Interviewer: The target is a bacterial Ig-like domain-containing protein from Pseudomonas: MSVDKNAVPAITSVKDDQGSEIPNGGATTATSVQLNGLAGAGENVQILDGVVVRGQVVATAAGHWALSLTGLTRAPHSITARGEAGFSPARTFTVIAGK

The starting nanobody is: EVQLVESGGGLVQAGGSLRLSCAASGFTVGGRIMDWYRQAPGKQRVVVASISVEDLLFYSNSVKGRFTISRDNAKNTVYLQMNSLKPEDTAVYYCAALYFTPSGDLAHYWGQGTQVTVSS

A model of the two together, with the target as the first chain:
């Protein structure tokens, strides 16, 4: 399965350090997350948290990409993926203090 | 007030080169993600190159290896060096600066654009 190159990338999952999904608008005590998503086959994808570039990846021939983010601060985060056609919808979550 | 002014566009034959400039005012180009977009007639506007605050470079596949984005913080200017130009590179080229709105959305300040026309 691949994504049309005229489409923006998608962020399809955000998982905490234990493999549990962090839903959009959710909270986590984890400071590391695993991102997975879709883009055009072979497309360069830039990953942002707000206006800060956190990484770049190349989608596979099947249109999949993944990136681990570490060192997340205790704050709201708004993750987007940028491809040639623009930005994905944001995936948001808040890193809170552990108890 | 934020302003972005592109220059350096024009008519060039295929295989030729052009260097676009984007002079910024109202902010420091070194403090923001700076982009070059292009829009061909009847097509959507697409990003071709980007430079981050940390000088991480991003290129679309259609221009990688032929275009180079750079920044001169002393002149508050961003450049796009375009080599090995092809007719499909014909477009209006826009400089853009990325910012985060108070409501939490990504947005751009846009320049007025500069026309690049590549003839065969």
């Amino acid at each position: 399965m691949s994504v049309d190159k005229n489409a923006v990338p998608a962020i399809t999952s955000v998982k905490d350090d234990q493999g549990s999904e962090i839903p959009n608008g959710g909270a986590t005590t984890a400071t590391s997350v695993q991102l997975n998503g879709l883009a055009g086959a072979g497309e360069n994808v830039q990953i942002l948290d707000g206006v800060v570039v956190r990484g770049q990846v190349v989608a596979t021939a099947a249109g999949h990409w993944a990136l681990s983010l570490t060192g997340l601060t205790r704050a709201p985060h708004s993750i987007t993926a940028r491809g040639e056609a623009g930005f994905s919808p944001a995936r948001t979550f808040t890193v809170i203090a552990g108890k | 007030e934020v302003q972005l002014v592109e220059s350096g566009g024009g008519l060039v034959q295929a295989g030729g080169s052009l260097r676009l400039s984007c002079a910024a005012s109202g902010f420091t180009v070194g403090g923001r993600i700076m982009d070059w977009y292009r829009q061909a007639p009847g097509k959507q506007r697409v990003v071709v190159a980007s430079i981050s605050v940390e000088d991480l470079l991003f290129y679309s596949n259609s221009v990688k290896g032929r275009f180079t984005i750079s920044r001169d913080n002393a002149k508050n200017t961003v450049y796009l060096q375009m080599n090995s130009l092809k007719p499909e590179d014909t477009a209006v080229y826009y400089c853009a600066a990325l910012y985060f709105t108070p409501s939490g959305d990504l947005a751009h300040y846009w320049g007025q654009g500069t026309q690049v026309t590549v003839s065969s």

Designer: All structures and binding effects here are computed predictions, not experimental results.

Interviewer: Numbering each chain sequentially, what happens with binder leucine 56 to arginine, phenylalanine 58 to tyrosine, leucine 98 to valine and leucine 106 to glycine?

Designer: The mutant ranks far below the start. The original residues cover target Val53, Gln46 and Phe87, among others. Smaller CDR3 side chains may leave Phe87 exposed, but no reliable complex emerges to check.

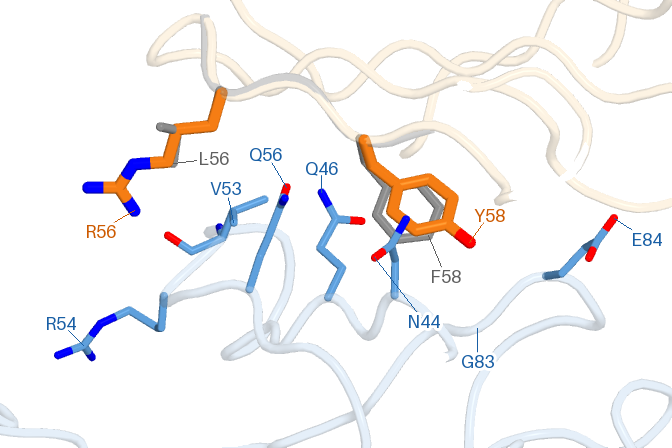
Phenylalanine 58 to tyrosine and leucine 56 to arginine, overlaid on the earlier pose, with old side chains gray, new ones orange and target residues, including Gln46 and Val53, blue. Here and below, any dashes link polar atoms that lie close in one sampled model; the description keeps to bonds found in a majority of the models.

Interviewer: And isoleucine 33 to tryptophan, phenylalanine 58 to tyrosine, tyrosine 59 to glycine and tyrosine 99 to histidine?

Designer: It underperforms badly in silico, with its placement uncertain. Binder Ile33 rests against target Leu48 and Val53, where tryptophan may be too bulky, though no substitution is isolated.

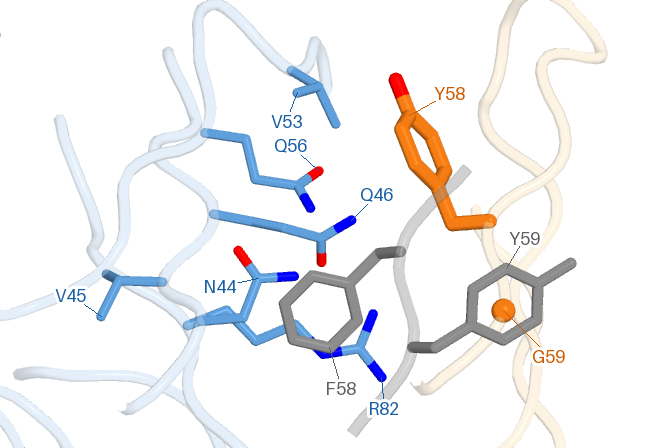
Phenylalanine 58 to tyrosine and tyrosine 59 to glycine, near target Asn44 and Gln46.

Interviewer: What about aspartate 35 to serine, phenylalanine 58 to leucine, leucine 98 to histidine and tyrosine 99 to phenylalanine?

Designer: This ranks far lower, without a dependable pose. Among other things, it removes the CDR1 charge behind a salt bridge to target Arg82.

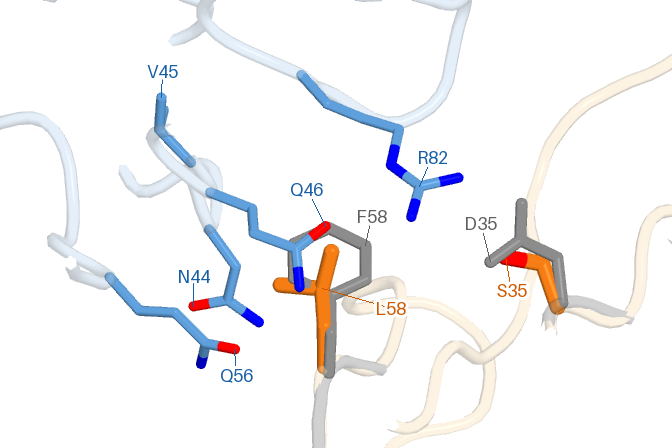
Phenylalanine 58 to leucine and aspartate 35 to serine, overlaid on the earlier pose near target Gln46 and Arg82.

Interviewer: And aspartate 35 to serine alone?

Designer: It also ranks far lower and cannot be placed confidently. Serine cannot balance target Arg82's positive charge, which suggests the salt bridge anchors the interface.

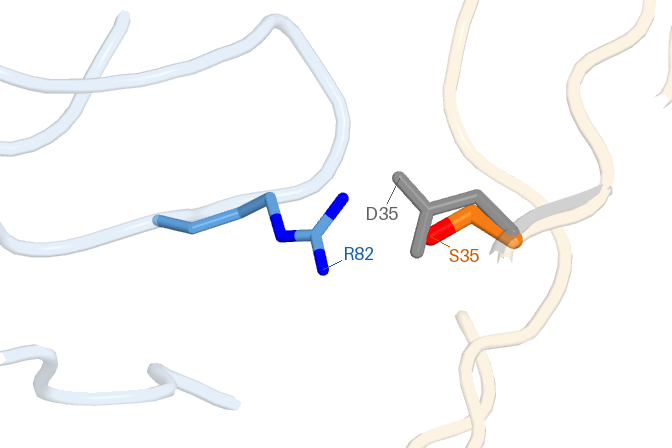
Aspartate 35 to serine, overlaid on the earlier pose beside target Arg82.

Interviewer: How does aspartate 105 to glutamate fare?

Designer: It outperforms the start in silico and becomes the running best. Neither CDR3 residue touches the target steadily. Binder Leu56 gains contact with target Gln56, but the cause of the improvement is unclear.

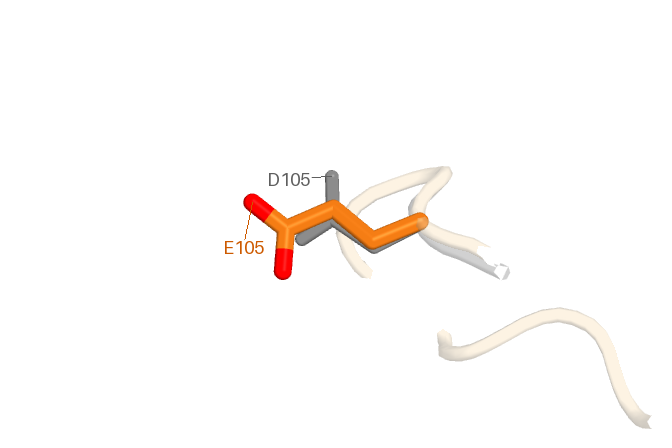
Aspartate 105 to glutamate, with no target residue close enough to draw.

Interviewer: From there, serine 50 to isoleucine, leucine 56 to glycine and tyrosine 59 to glutamine?

Designer: That ranks far lower, with no trustworthy complex. In CDR2, isoleucine cannot reproduce serine's hydrogen bond to target Arg82, and glycine has no side chain to cover target Val53. Either could matter.

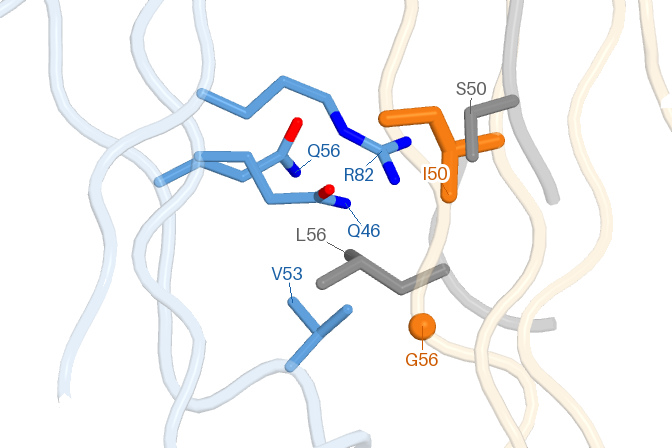
Serine 50 to isoleucine and leucine 56 to glycine, near target Val53 and Arg82.

Interviewer: Serine 50 to asparagine, leucine 56 to tyrosine, phenylalanine 58 to histidine and phenylalanine 100 to alanine?

Designer: Together they underperform heavily in silico. The phenylalanines lie against the target's Asn44–Gln46 stretch and Gly50–Val51 loop. Losing that packing may hurt, but the new geometry is unresolved.

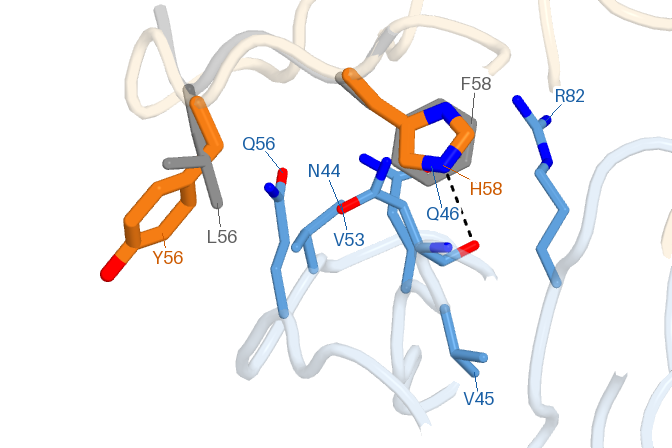
Phenylalanine 58 to histidine and leucine 56 to tyrosine, near target Gln46 and Val53.

Interviewer: What does leucine 106 to valine do?

Designer: It ranks far lower. This CDR3 position keeps target Phe87 but loses Thr80, while binder Leu56 leaves target Gln56. Valine's branching near the backbone may suit the loop poorly; contacts alone don't settle it.

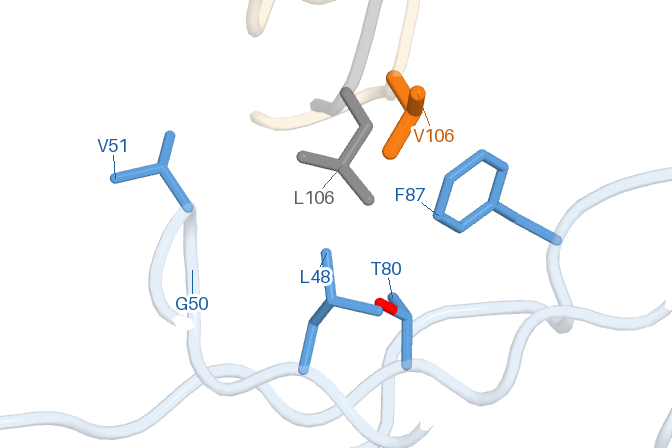
Leucine 106 to valine, near target Thr80 and Phe87.

Interviewer: How about phenylalanine 58 to aspartate, tyrosine 59 to phenylalanine and phenylalanine 100 to tryptophan?

Designer: The mutant ranks far below the running best and finds no convincing placement. A small charged group may be a poor replacement for binder Phe58's broad ring, and tryptophan could crowd target Gly50 and Val51.

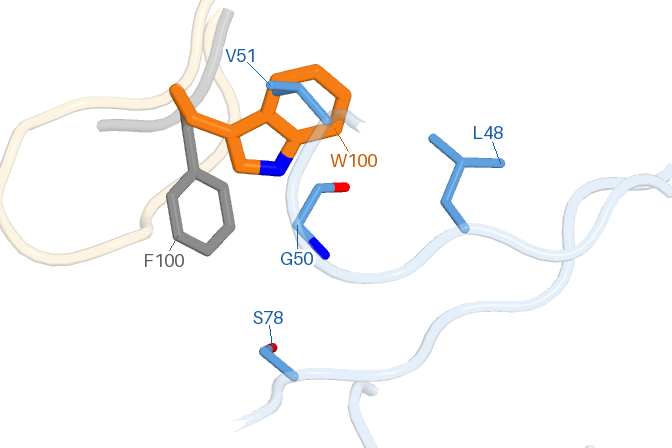
Phenylalanine 100 to tryptophan, overlaid on the earlier pose near target Gly50 and Val51.

Interviewer: And glycine 31 to serine with leucine 106 to proline?

Designer: The pair ranks higher, and both carry forward. Proline, like valine, keeps target Phe87 without Thr80, so that loss hardly explains valine's result. Binder Ser31 makes no lasting contact, Phe100 gains target Leu48, and Ile33 loosens from target Val53. Both substitutions may stiffen their loops.

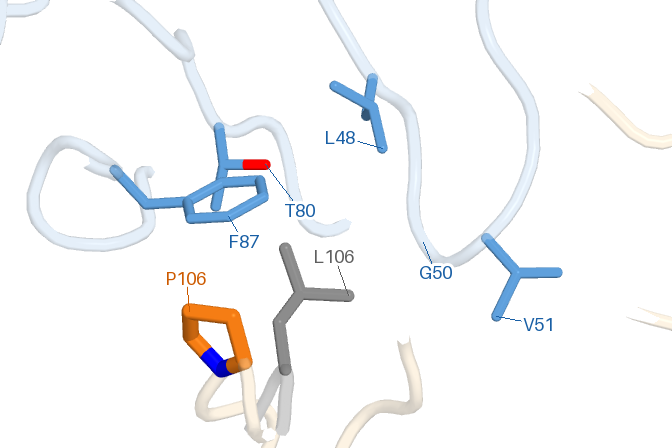
Leucine 106 to proline, near target Thr80 and Phe87.

Interviewer: What of isoleucine 33 to tryptophan, aspartate 35 to tyrosine and proline 106 to leucine?

Designer: They underperform severely in silico, leaving the pose uncertain. Tyrosine cannot form the salt bridge to target Arg82, a likely cause given serine's result there. Two large rings may also crowd CDR1.

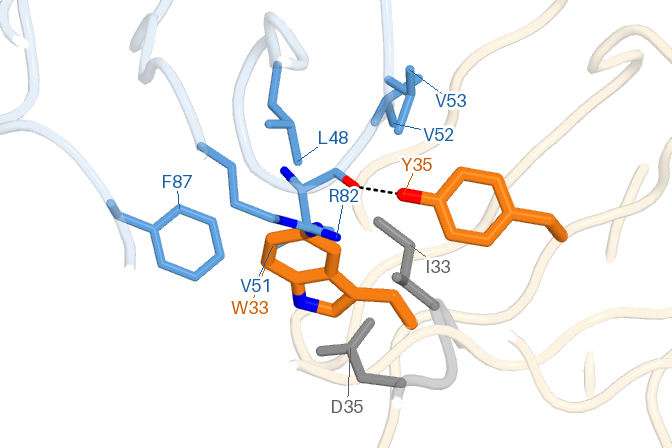
Isoleucine 33 to tryptophan and aspartate 35 to tyrosine, near target Leu48 and Arg82.

Interviewer: Isoleucine 33 to leucine, aspartate 55 to serine and phenylalanine 100 to leucine?

Designer: This mutant ranks higher and becomes the running best. Binder Leu33 settles against target Val53, which isoleucine only grazes. Binder Leu100 keeps target Gly50 and Val51 but releases Leu48, and binder Ser55 has no steady partner. Elsewhere, binder Ser50 and Gly104 gain hydrogen bonds to target Gln46 and Ser78, respectively. The leucines may fit this hydrophobic patch better, though the three effects cannot be separated.

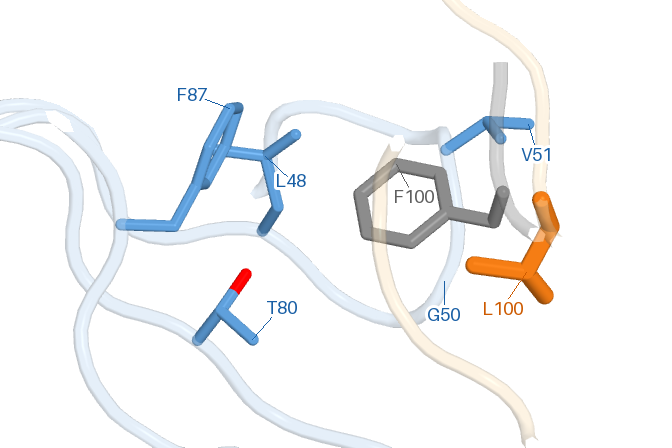
Phenylalanine 100 to leucine, near target Leu48, Gly50 and Val51.

Interviewer: Then leucine 33 to asparagine, serine 50 to threonine and phenylalanine 58 to arginine?

Designer: That ranks far lower. Asparagine trades packing against target Val53 for a hydrogen bond to the Val51 backbone. Threonine loses the bond to target Gln46, and arginine keeps only target Asn44 among the ring's partners. New polar contacts apparently cannot repay the lost packing.

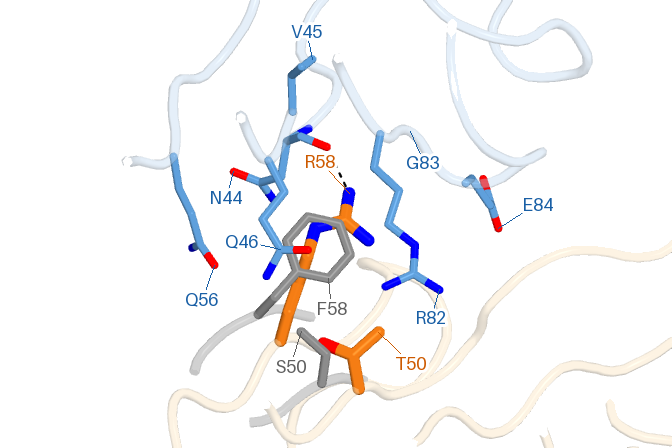
Phenylalanine 58 to arginine and serine 50 to threonine, near target Asn44, Gln46 and Arg82.

Interviewer: And serine 50 to threonine, tyrosine 99 to phenylalanine and glutamate 105 to aspartate?

Designer: These underperform by a wide margin in silico. Threonine bonds to target Arg82 as well as Gln46, but binder Leu56 and Leu57 both lose target Gln56. Positions 99 and 105 hardly reach the target before or after, although undoing the earlier glutamate gain may contribute.

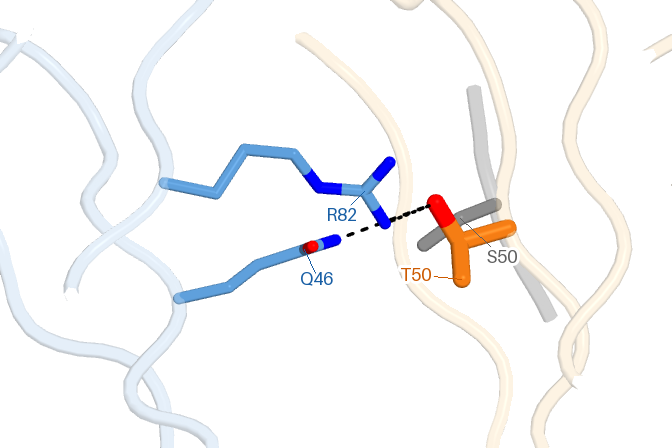
Serine 50 to threonine, beside target Gln46 and Arg82.

Interviewer: What about threonine 101 to aspartate?

Designer: It ranks about level, so the running best stays. Neither side chain engages the target steadily. Binder Gly104 loses its backbone bond to target Ser78, suggesting that bond matters little.

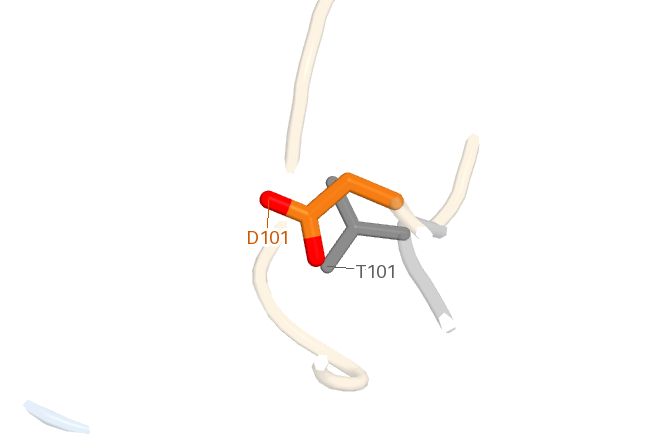
Threonine 101 to aspartate, with no target residue near enough to show.

Interviewer: Leucine 33 to isoleucine with serine 50 to phenylalanine?

Designer: The pair ranks lower. Isoleucine only brushes target Val53. Phenylalanine replaces a hydrogen bond with packing against target Gln46 and Arg82, while binder Ser52 and Leu56 lose contacts, perhaps pushed away by its bulk.

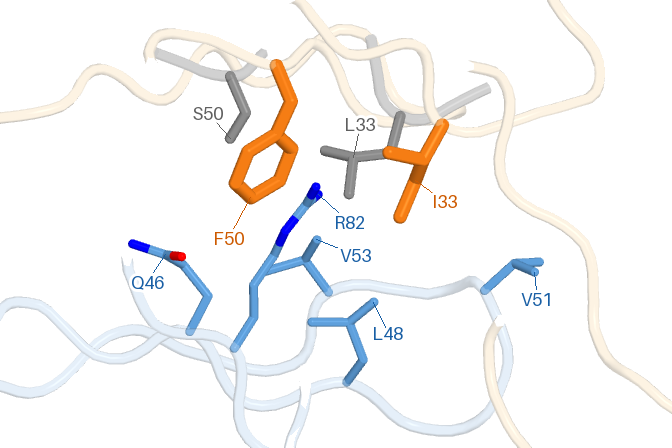
Leucine 33 to isoleucine and serine 50 to phenylalanine, near target Gln46, Val53 and Arg82.

Interviewer: And serine 50 to glycine, serine 52 to phenylalanine, leucine 56 to tyrosine and leucine 100 to isoleucine?

Designer: This outperforms the running best in silico, and all four are kept. The pose shifts. Where leucine meets only target Gln56, tyrosine lies along Val53 through Gln56 and hydrogen-bonds to the Arg54 backbone. Phenylalanine covers target Val52 as well as Val53, and isoleucine retains target Gly50 and Val51. Glycine gives up the bond to target Gln46 but may make room for the shift. Binder Leu33 moves from target Val53 to Leu48 and gains a backbone bond with Val51. Binder Tyr56 also appears in a much poorer mutant, so context probably matters.

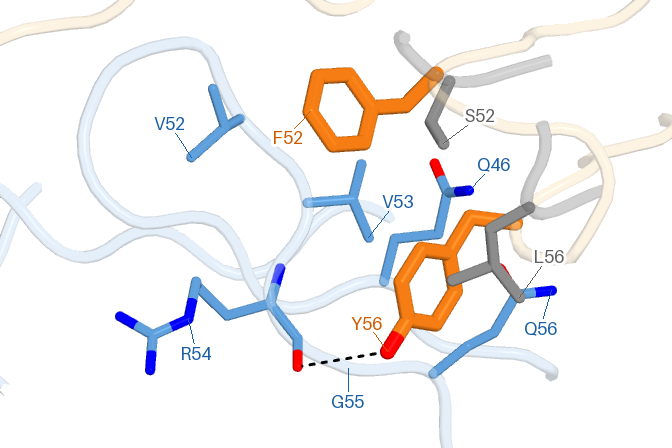
Leucine 56 to tyrosine and serine 52 to phenylalanine, along target Val52 through Gln56.

Interviewer: How do tyrosine 56 to asparagine, tyrosine 99 to leucine and isoleucine 100 to aspartate fare?

Designer: They rank far lower. Asparagine bonds to target Gln46 but keeps only Val53 of tyrosine's partners. Aspartate loses target Gly50 and puts a charge against hydrophobic Val51, which is probably costly. Binder position 99 stays peripheral.

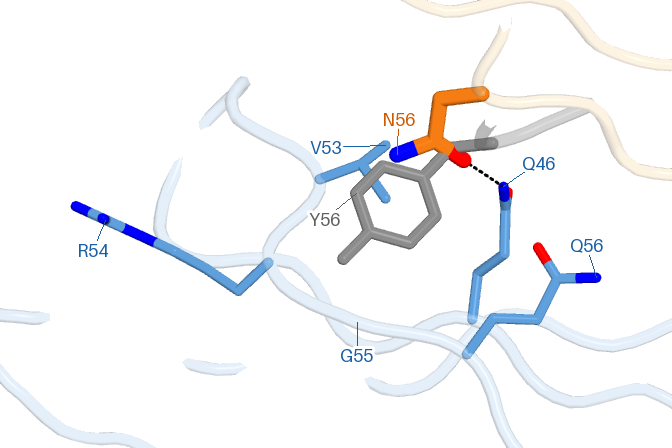
Tyrosine 56 to asparagine, near target Gln46 and Val53 through Gln56.

Interviewer: Which design is best overall?

Designer: The one carrying Ser31, Leu33, Gly50, Phe52, Ser55, Tyr56, Ile100, Glu105 and Pro106, which ranks far above the start: EVQLVESGGGLVQAGGSLRLSCAASGFTVGSRLMDWYRQAPGKQRVVVAGIFVESYLFYSNSVKGRFTISRDNAKNTVYLQMNSLKPEDTAVYYCAALYITPSGEPAHYWGQGTQVTVSS

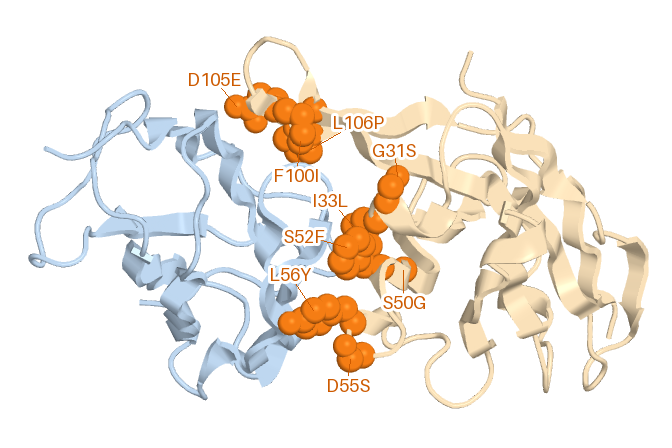
The final complex, with the target pale blue, the binder pale orange and side chains that differ from the start as orange spheres.

Interviewer: What does this target want from a binder?

Designer: The predictions favor aspartate at binder position 35, paired with target Arg82. Around it, they favor aromatics at binder 52 and 56 along the target's Val52–Gln56 strand, and phenylalanine at binder 58 over target Gln46. Medium hydrophobic side chains at binder 33, 98 and 100 suit the patch of target Leu48, Val51 and Phe87. Binder position 50 does best with glycine or serine, 105 with glutamate, and 106 with proline against target Phe87.

They disfavor losing the charge at 35 or placing valine at 106. Bulk at 50, tryptophan at 33 or 100, and polar replacements at the packing positions also look unfavorable, though that evidence comes only from combined substitutions.